Changing a minibinder against a GyrI-like protein

The target was a bacterial GyrI-like domain-containing protein.

Target sequence: MDTVALKPRIVTMGEWTAVGLALDCPNYDCQGISELWQRLNAFLGRIDAPRDRYGISIPMPGGKGIHYWTAVRLMPGDAIPAGLDSIAIPSKRYAVWHFHDDPHRLPRAMGDIFSRRLLDAGLHHDPHWVALEHYPAGFLDEQGGKLHCDLMVAIS

Starting binder: MSEKEEKILEKLFNKYIRLLQVAKALEFQKHYGSEEGKKALREQIEKLIEEFKGDPENKEYVEFLEEKKKEL

Modelled complex:
């Protein structure tokens, strides 16, 4: 029983600006991610505007950890609110798998993408690695507790 | 946001997203990493196993982490 499709969609995203909050995760210790998302969601909740949200993972120099961002995409005419930061995300091609399942299955779905799905599709991830979690507005199914998100892996 | 949605989001960001980073990191280390990076990831996996293993609710996450440690 597979939670993601065998083949991905291929999407090119041009350069864009992510606006949000960042956490340095040396040694891949990401304990603060929940608090980071709580802070972003508090900012967004006051606006009461449905925005797609992104989790962005970028390797630290030396490869011994990640920089993690929780963010929205900066749209034309937006101002960056006080208390949020921004980062430019370079133009990249992504292999994209849609996830729609109980959130507890998410880590294994990502593991399956890397151990099987990417290889089976004949794809190679970009050595200047960027991985995105894309949470569209309404990403949580209220009735069933299911999560909608796209798992996006930069490819070369 | 309802109380049910808050609970789901709390689990998502406290557990599942942290475990998701392990899957991402493992793939990077297998293809582009160094012995120092692999050691760091192995140690973090071991810390997560210790954090999670005392709770039956986390059994499948401990199994996931053990599998990923073996792949490293």
């Amino acid at each position: 029983m597979d939670t993601v499709a065998l083949k991905p969609r291929i999407v090119t995203m041009g350069e864009w600006t992510a606006v949000g909050l960042a956490l340095d995760c040396p040694n891949y210790d990401c304990q603060g991610i929940s608090e980071l998302w709580q802070r972003l969601n508090a900012f967004l909740g006051r606006i009461d505007a449905p925005r797609d949200r992104y989790g962005i993972s970028i390797p630290m120099p030396g490869g011994k950890g990640i920089h993690y961002w929780t963010a929205v995409r900066l749209m034309p005419g937006d101002a960056i609110p006080a208390g949020l930061d921004s980062i430019a995300i370079p133009s990249k091609r992504y292999a994209v798998w849609h996830f729609h399942d109980d959130p507890h299955r998410l880590p294994r779905a990502m593991g399956d993408i890397f151990s099987r799905r990417l290889l089976d599709a004949g794809l190679h991830h970009d050595p200047h690695w960027v991985a995105l979690e894309h949470y569209p507005a309404g990403f949580l199914d209220e009735q069933g507790g299911k999560l909608h998100c796209d798992l996006m892996v930069a490819i070369s | 946001m309802s109380e049910k949605e808050e609970k789901i989001l709390e689990k998502l960001f406290n557990k599942y997203i942290r475990l998701l980073q392990v899957a991402k990191a493992l793939e990077f280390q297998k293809h582009y990493g160094s012995e120092e990076g692999k050691k760091a990831l192995r140690e973090q996996i071991e810390k997560l196993i210790e954090e999670f293993k005392g709770d039956p609710e986390n059994k499948e996450y401990v199994e996931f982490l053990e599998e990923k440690k073996k792949e490293l």

All structures and binding outcomes here are computer predictions, not measurements.

Step 1. There was reason to expect that E5L/K24I made binding stronger, and both replacements were kept. In the binder's first helix, Leu5 still touched target Leu140 and also reached Glu142. Ile24 gave up lysine's salt bridge to target Glu133 and hydrogen bond to Ser57, but stayed against Met110, Phe114 and Ala131. That greasy patch may suit isoleucine, though either replacement could have brought the gain.

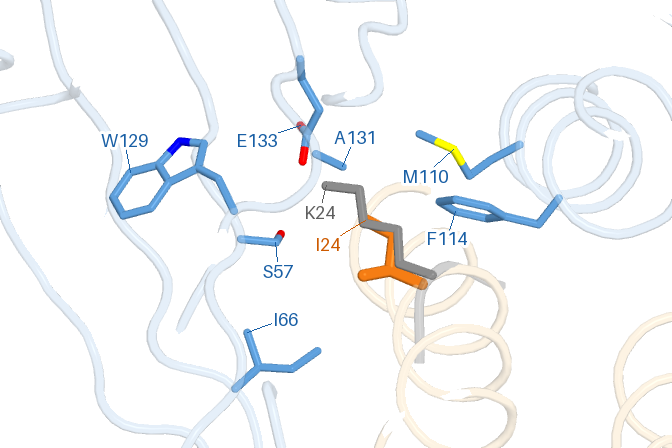
K24I near target Ser57, Met110, Phe114 and Glu133, with the old side chain gray, the new one orange and target residues blue. Each close-up shows one of several predicted models, with close polar atoms joined by dashes; a bond that most other predictions lack is treated as absent in the text.

Step 2. With F13L/F64D, predicted association was about level with the best design so far, which stayed in place. Leu13 met target Ser34 and Trp37 as phenylalanine had. In the third helix, Asp64 lost the ring's contacts with target Pro107 and Arg108, whose salt bridge moved from binder Glu67 to Glu60. Neither ring seemed essential.

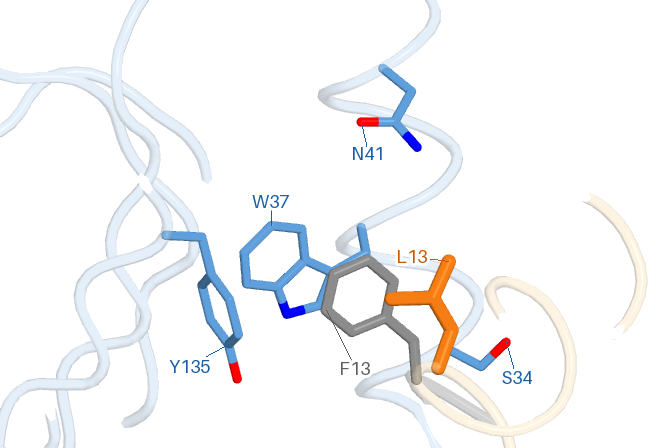
F13L beside target Ser34, Trp37, Asn41 and Tyr135.

Step 3. My guess, from the prediction, was that R18Q/Q21N weakened binding, and the pair was dropped. Gln18 only grazed target Gln31, where arginine had rested. Asn21, a carbon shorter than glutamine, kept the hydrogen bond to target Ser57 but lost the one to Glu133 and the contact with Cys30. Lost contact at either position could have been responsible.

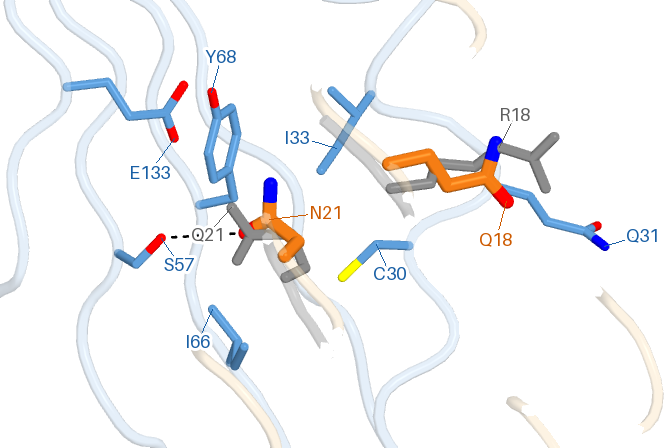
Q21N and R18Q with target Cys30, Gln31, Ser57 and Glu133.

Step 4. R18Y/K68R was expected to make binding much weaker and was discarded. Tyr18 actually gained hydrogen bonds, to target Asp29 and the Cys30 backbone. But in the third helix, where lysine had hardly met the target, Arg68 brought its positive charge close to target Arg108. Repulsion was a plausible cause, though untested alone.

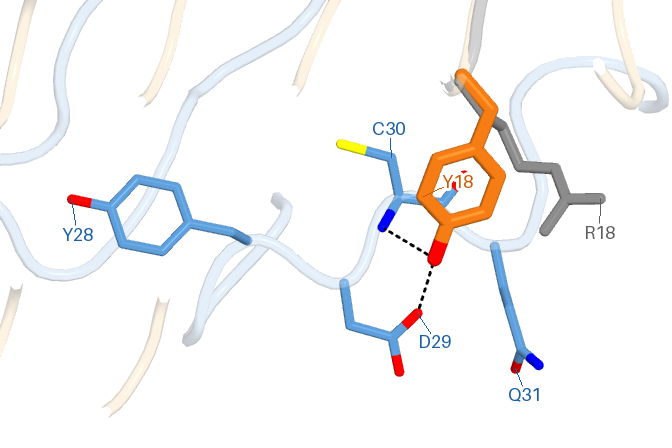
R18Y beside target Tyr28, Asp29, Cys30 and Gln31.

Step 5. For the binder carrying Q44V, predicted association was favored over the best design so far, and the replacement was kept. In the second helix, Val44 still touched target Asp29 but no longer Tyr28, which hardly explained a gain. The benefit may have been indirect: binder Phe13 reached target Phe139 and Asn14 hydrogen-bonded to Gln38, although binder Gln29 lost its hydrogen bonds.

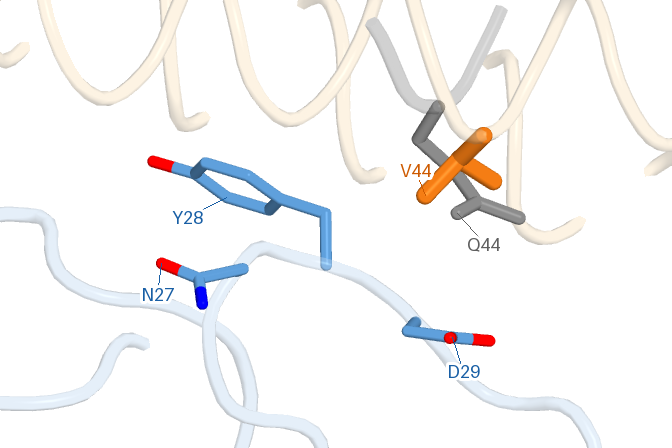
Q44V beside target Asn27, Tyr28 and Asp29.

Step 6. My reading of the prediction was that K30R left binding about unchanged, and it was not adopted. Lys30, late in the first helix, had no lasting contact, and arginine merely brushed target Phe114. Swapping positive side chains at the rim apparently mattered little.

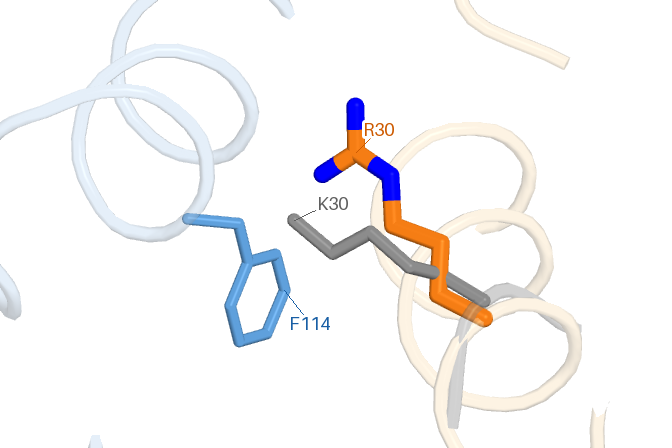
R30 from the K30R replacement, near target Phe114.

Step 7. There was reason to expect that L20K/I24F/F64E made binding far weaker, so the set was dropped. Lys20 formed a salt bridge with target Glu133 but lost leucine's contact with Leu106. The larger Phe24 left target Met110 for Pro59, Ile66 and Trp129, while Glu64 paired with Arg108. Burying lysine may have cost more than its salt bridge repaid, or the new ring may have crowded the site.

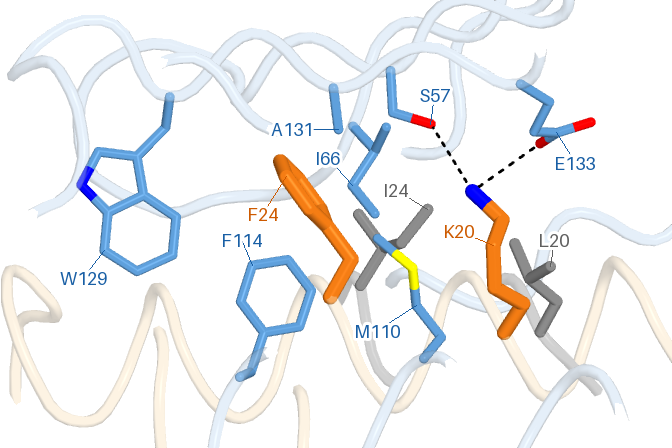
I24F and L20K among target Ser57, Met110, Trp129 and Glu133.

Step 8. With E63Y, modelled association was on par with the best design so far, which was retained. Glutamate and tyrosine alike only skimmed target Arg108 from the third helix, so neither charge nor ring seemed to have much to work with.

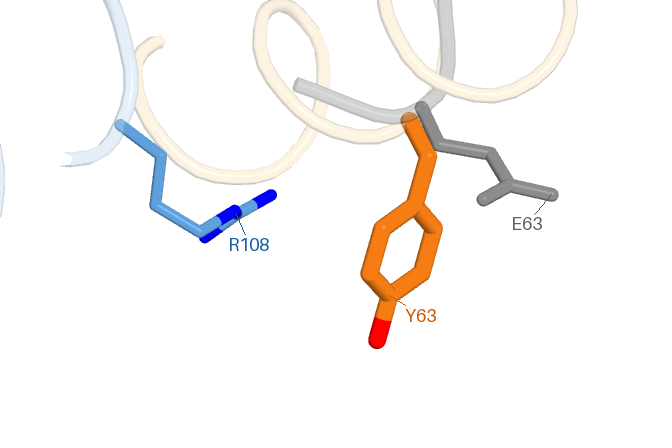
E63Y near target Arg108.

Step 9. My guess, following the model, was that A25Q weakened binding, and alanine stayed. Ala25 had sat against target Tyr28. Glutamine added a hydrogen bond to that residue's backbone and reached Ile66, but binder Phe28 lost touch with target Ile58. The longer side chain may have disturbed a snug fit.

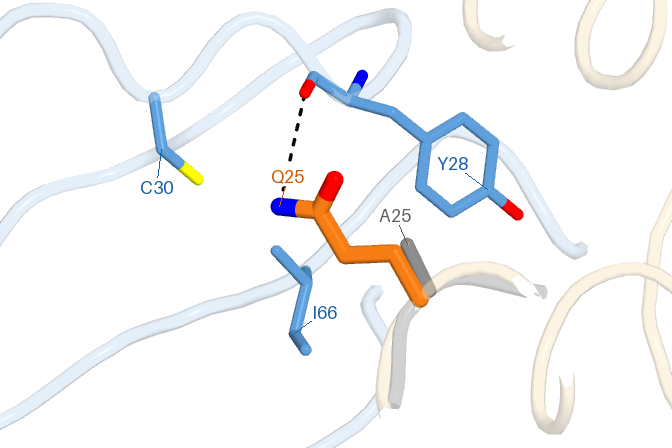
A25Q beside target Tyr28, Cys30 and Ile66.

Step 10. A25G/G37S was expected to make binding much weaker and was set aside. Without alanine's methyl group, Gly25 scarcely met target Tyr28, and glycine also tends to destabilize a helix. In the second helix, Ser37 just grazed target Gly63, where glycine had grazed Tyr28. I suspected Gly25, though it was not isolated.

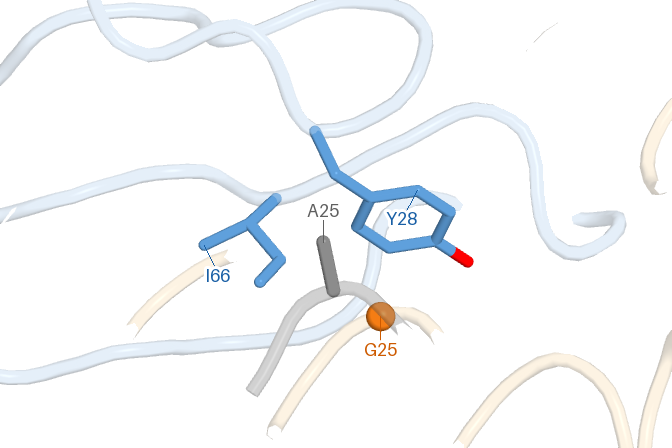
A25G beside target Tyr28 and Ile66.

Step 11. For the binder carrying L9I/E27V, predicted association was disfavored relative to the best design so far, and neither replacement was kept. Ile9 touched target Phe139 and Leu140 just as leucine had. Val27 stayed on target Phe114 and gained Trp129, while the hydrogen bond to His125 passed to binder His31. These contacts explained little, but both new side chains branch near the backbone, which helices tend to dislike.

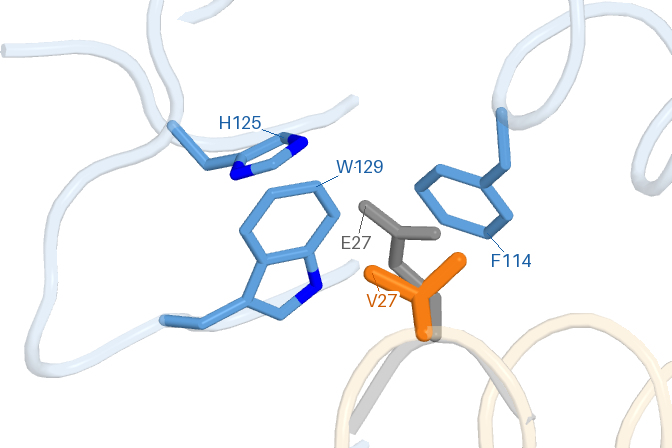
E27V beside target Phe114, His125 and Trp129.

Step 12. I took the prediction to mean that A25G/F28I/H31F greatly weakened binding, and the set was discarded. Gly25 again all but lost target Tyr28. Ile28 found other neighbors but gave up phenylalanine's contacts with target Ser57 and Ile58, while Phe31 settled against His125, where histidine had only brushed Pro127. Glycine remained a suspect, as did the loss of the ring at 28.

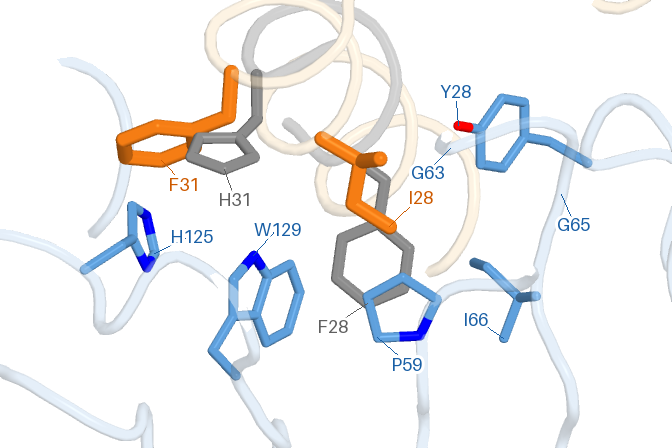
F28I and H31F with target Tyr28, Pro59, Ile66, His125 and Trp129.

Step 13. There was reason to expect that L19I made binding neither stronger nor weaker, and leucine stayed. Both isomers lay against target Pro107, suggesting that this contact tolerated different hydrophobic shapes.

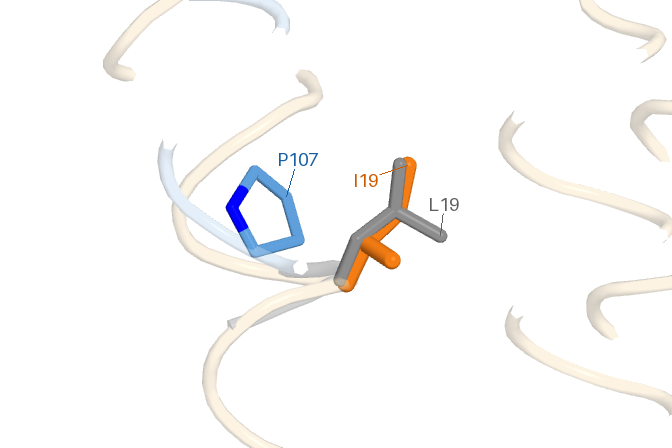
L19I beside target Pro107.

Step 14. With I8L/L12H/E60K, computed association was strongly disfavored relative to the best design so far, and the set was dropped. Leu8 drew away from target Leu140 and Gly145. The more polar His12 lost leucine's close fit with target Phe139 and Leu147. Lys60 still touched target His104, but without glutamate's hydrogen bond. Each change loosened something, so none could be singled out.

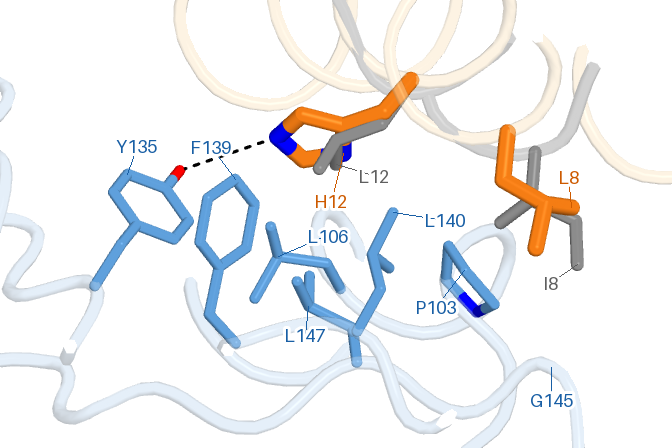
L12H and I8L with target Phe139, Leu140, Gly145 and Leu147.

Step 15. My guess, from the prediction, was that L9E/G37S/F64Y strengthened binding, and all three were carried forward. Glu9 kept leucine's contacts with target Phe139 and Leu140, and Tyr64 kept phenylalanine's with Pro107 and Arg108. Ser37 now rested on target Asn27 and Tyr28, offering some surface that glycine lacked. The credit could not be divided, but serine was evidently acceptable in this company, unlike in step 10.

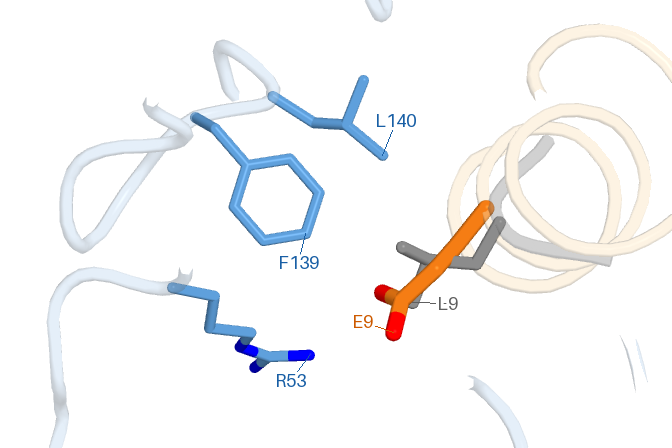
L9E near target Arg53, Phe139 and Leu140.

Step 16. N14G was expected to leave binding much as it was, and was not adopted. Gly14 kept the backbone hydrogen bond to target Ser34 but lost asparagine's bond to Gln38, which therefore seemed dispensable.

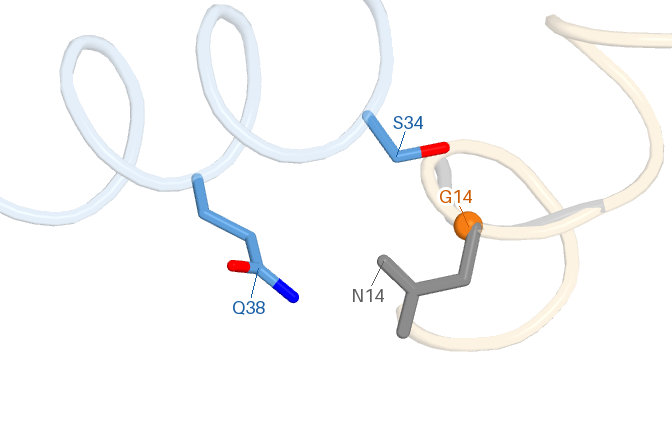
N14G beside target Ser34 and Gln38.

Step 17. For the binder carrying L19V/Q21H/E27A, predicted association was favored over the best design so far, and the set was kept. Val19 still met target Pro107. His21 held target Cys30 and Ile33 but lost glutamine's contact with Tyr68. Ala27 stayed against target Phe114 and Trp129 without the hydrogen bond to His125, while binder Tyr32 gained one to the Trp129 backbone. Helix-friendly alanine may have helped, but no replacement was isolated.

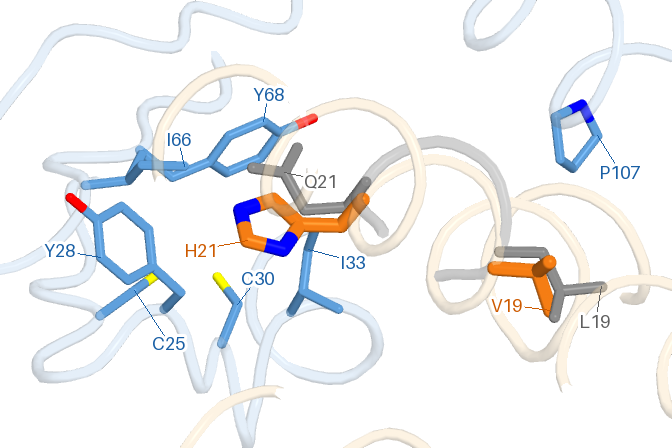
Q21H and L19V with target Cys30, Ile33, Tyr68 and Pro107.

Step 18. My reading of the model was that L20F weakened binding, and leucine stayed. Phe20 kept leucine's contacts with target Leu106, Pro107, Met110 and Glu133, and reached Leu151 too. No lost contact explained the result; perhaps the rigid ring fitted this pocket less comfortably.

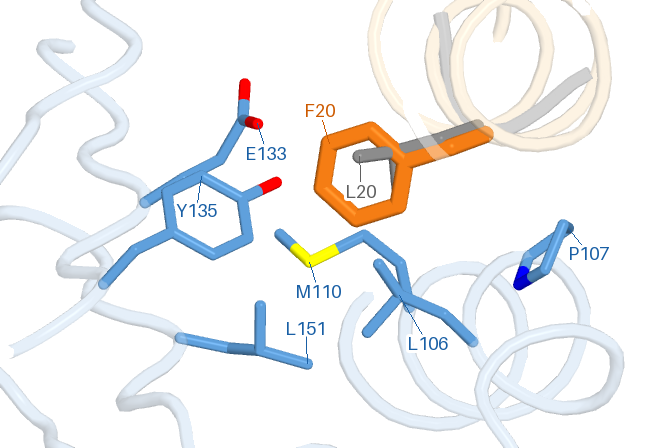
L20F among target Leu106, Pro107, Met110, Glu133 and Leu151.

The best design overall came from step 17. It carried E5L/L9E/L19V/Q21H/K24I/E27A/G37S/Q44V/F64Y and was predicted to bind far better than the starting binder, with a confidently modelled interface.

Final binder: MSEKLEKIEEKLFNKYIRVLHVAIALAFQKHYGSEESKKALREVIEKLIEEFKGDPENKEYVEYLEEKKKEL

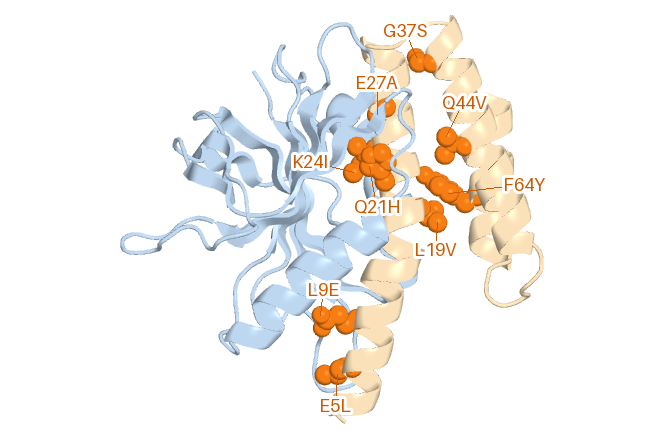
The final complex, with the target pale blue, the binder pale orange and side chains that differ from the start as orange spheres.

So what did this target want? The predictions favored a largely hydrophobic face along the binder's first helix. Ile8 and Leu12 covered target Leu140 and Leu147, Phe13 and Ile17 met Trp37, and Leu20 and Ile24 sat on Met110. Further along, binder Ala25 fitted against target Tyr28, while Ala27, Phe28 and Tyr32 gathered around Trp129. The clearest single-replacement evidence favored leucine over phenylalanine at binder position 20, alanine over glutamine at 25, and valine over glutamine at 44.

Charged partners sat well toward the edges: in the final model, binder Glu9 paired with target Arg53, Glu67 with Arg108, and Glu60 with His104. Binder positions 14, 19, 30 and 63 tolerated the changes tried.

The predictions argued against extra bulk at binder positions 20 and 25. Less certainly, because these changes came in groups, they disfavored glycine at 25, histidine at 12, lysine at 20, phenylalanine at 24, removing the ring at 28, and positive charge near target Arg108. Throughout, an added hydrogen bond or salt bridge was no guarantee of better predicted binding.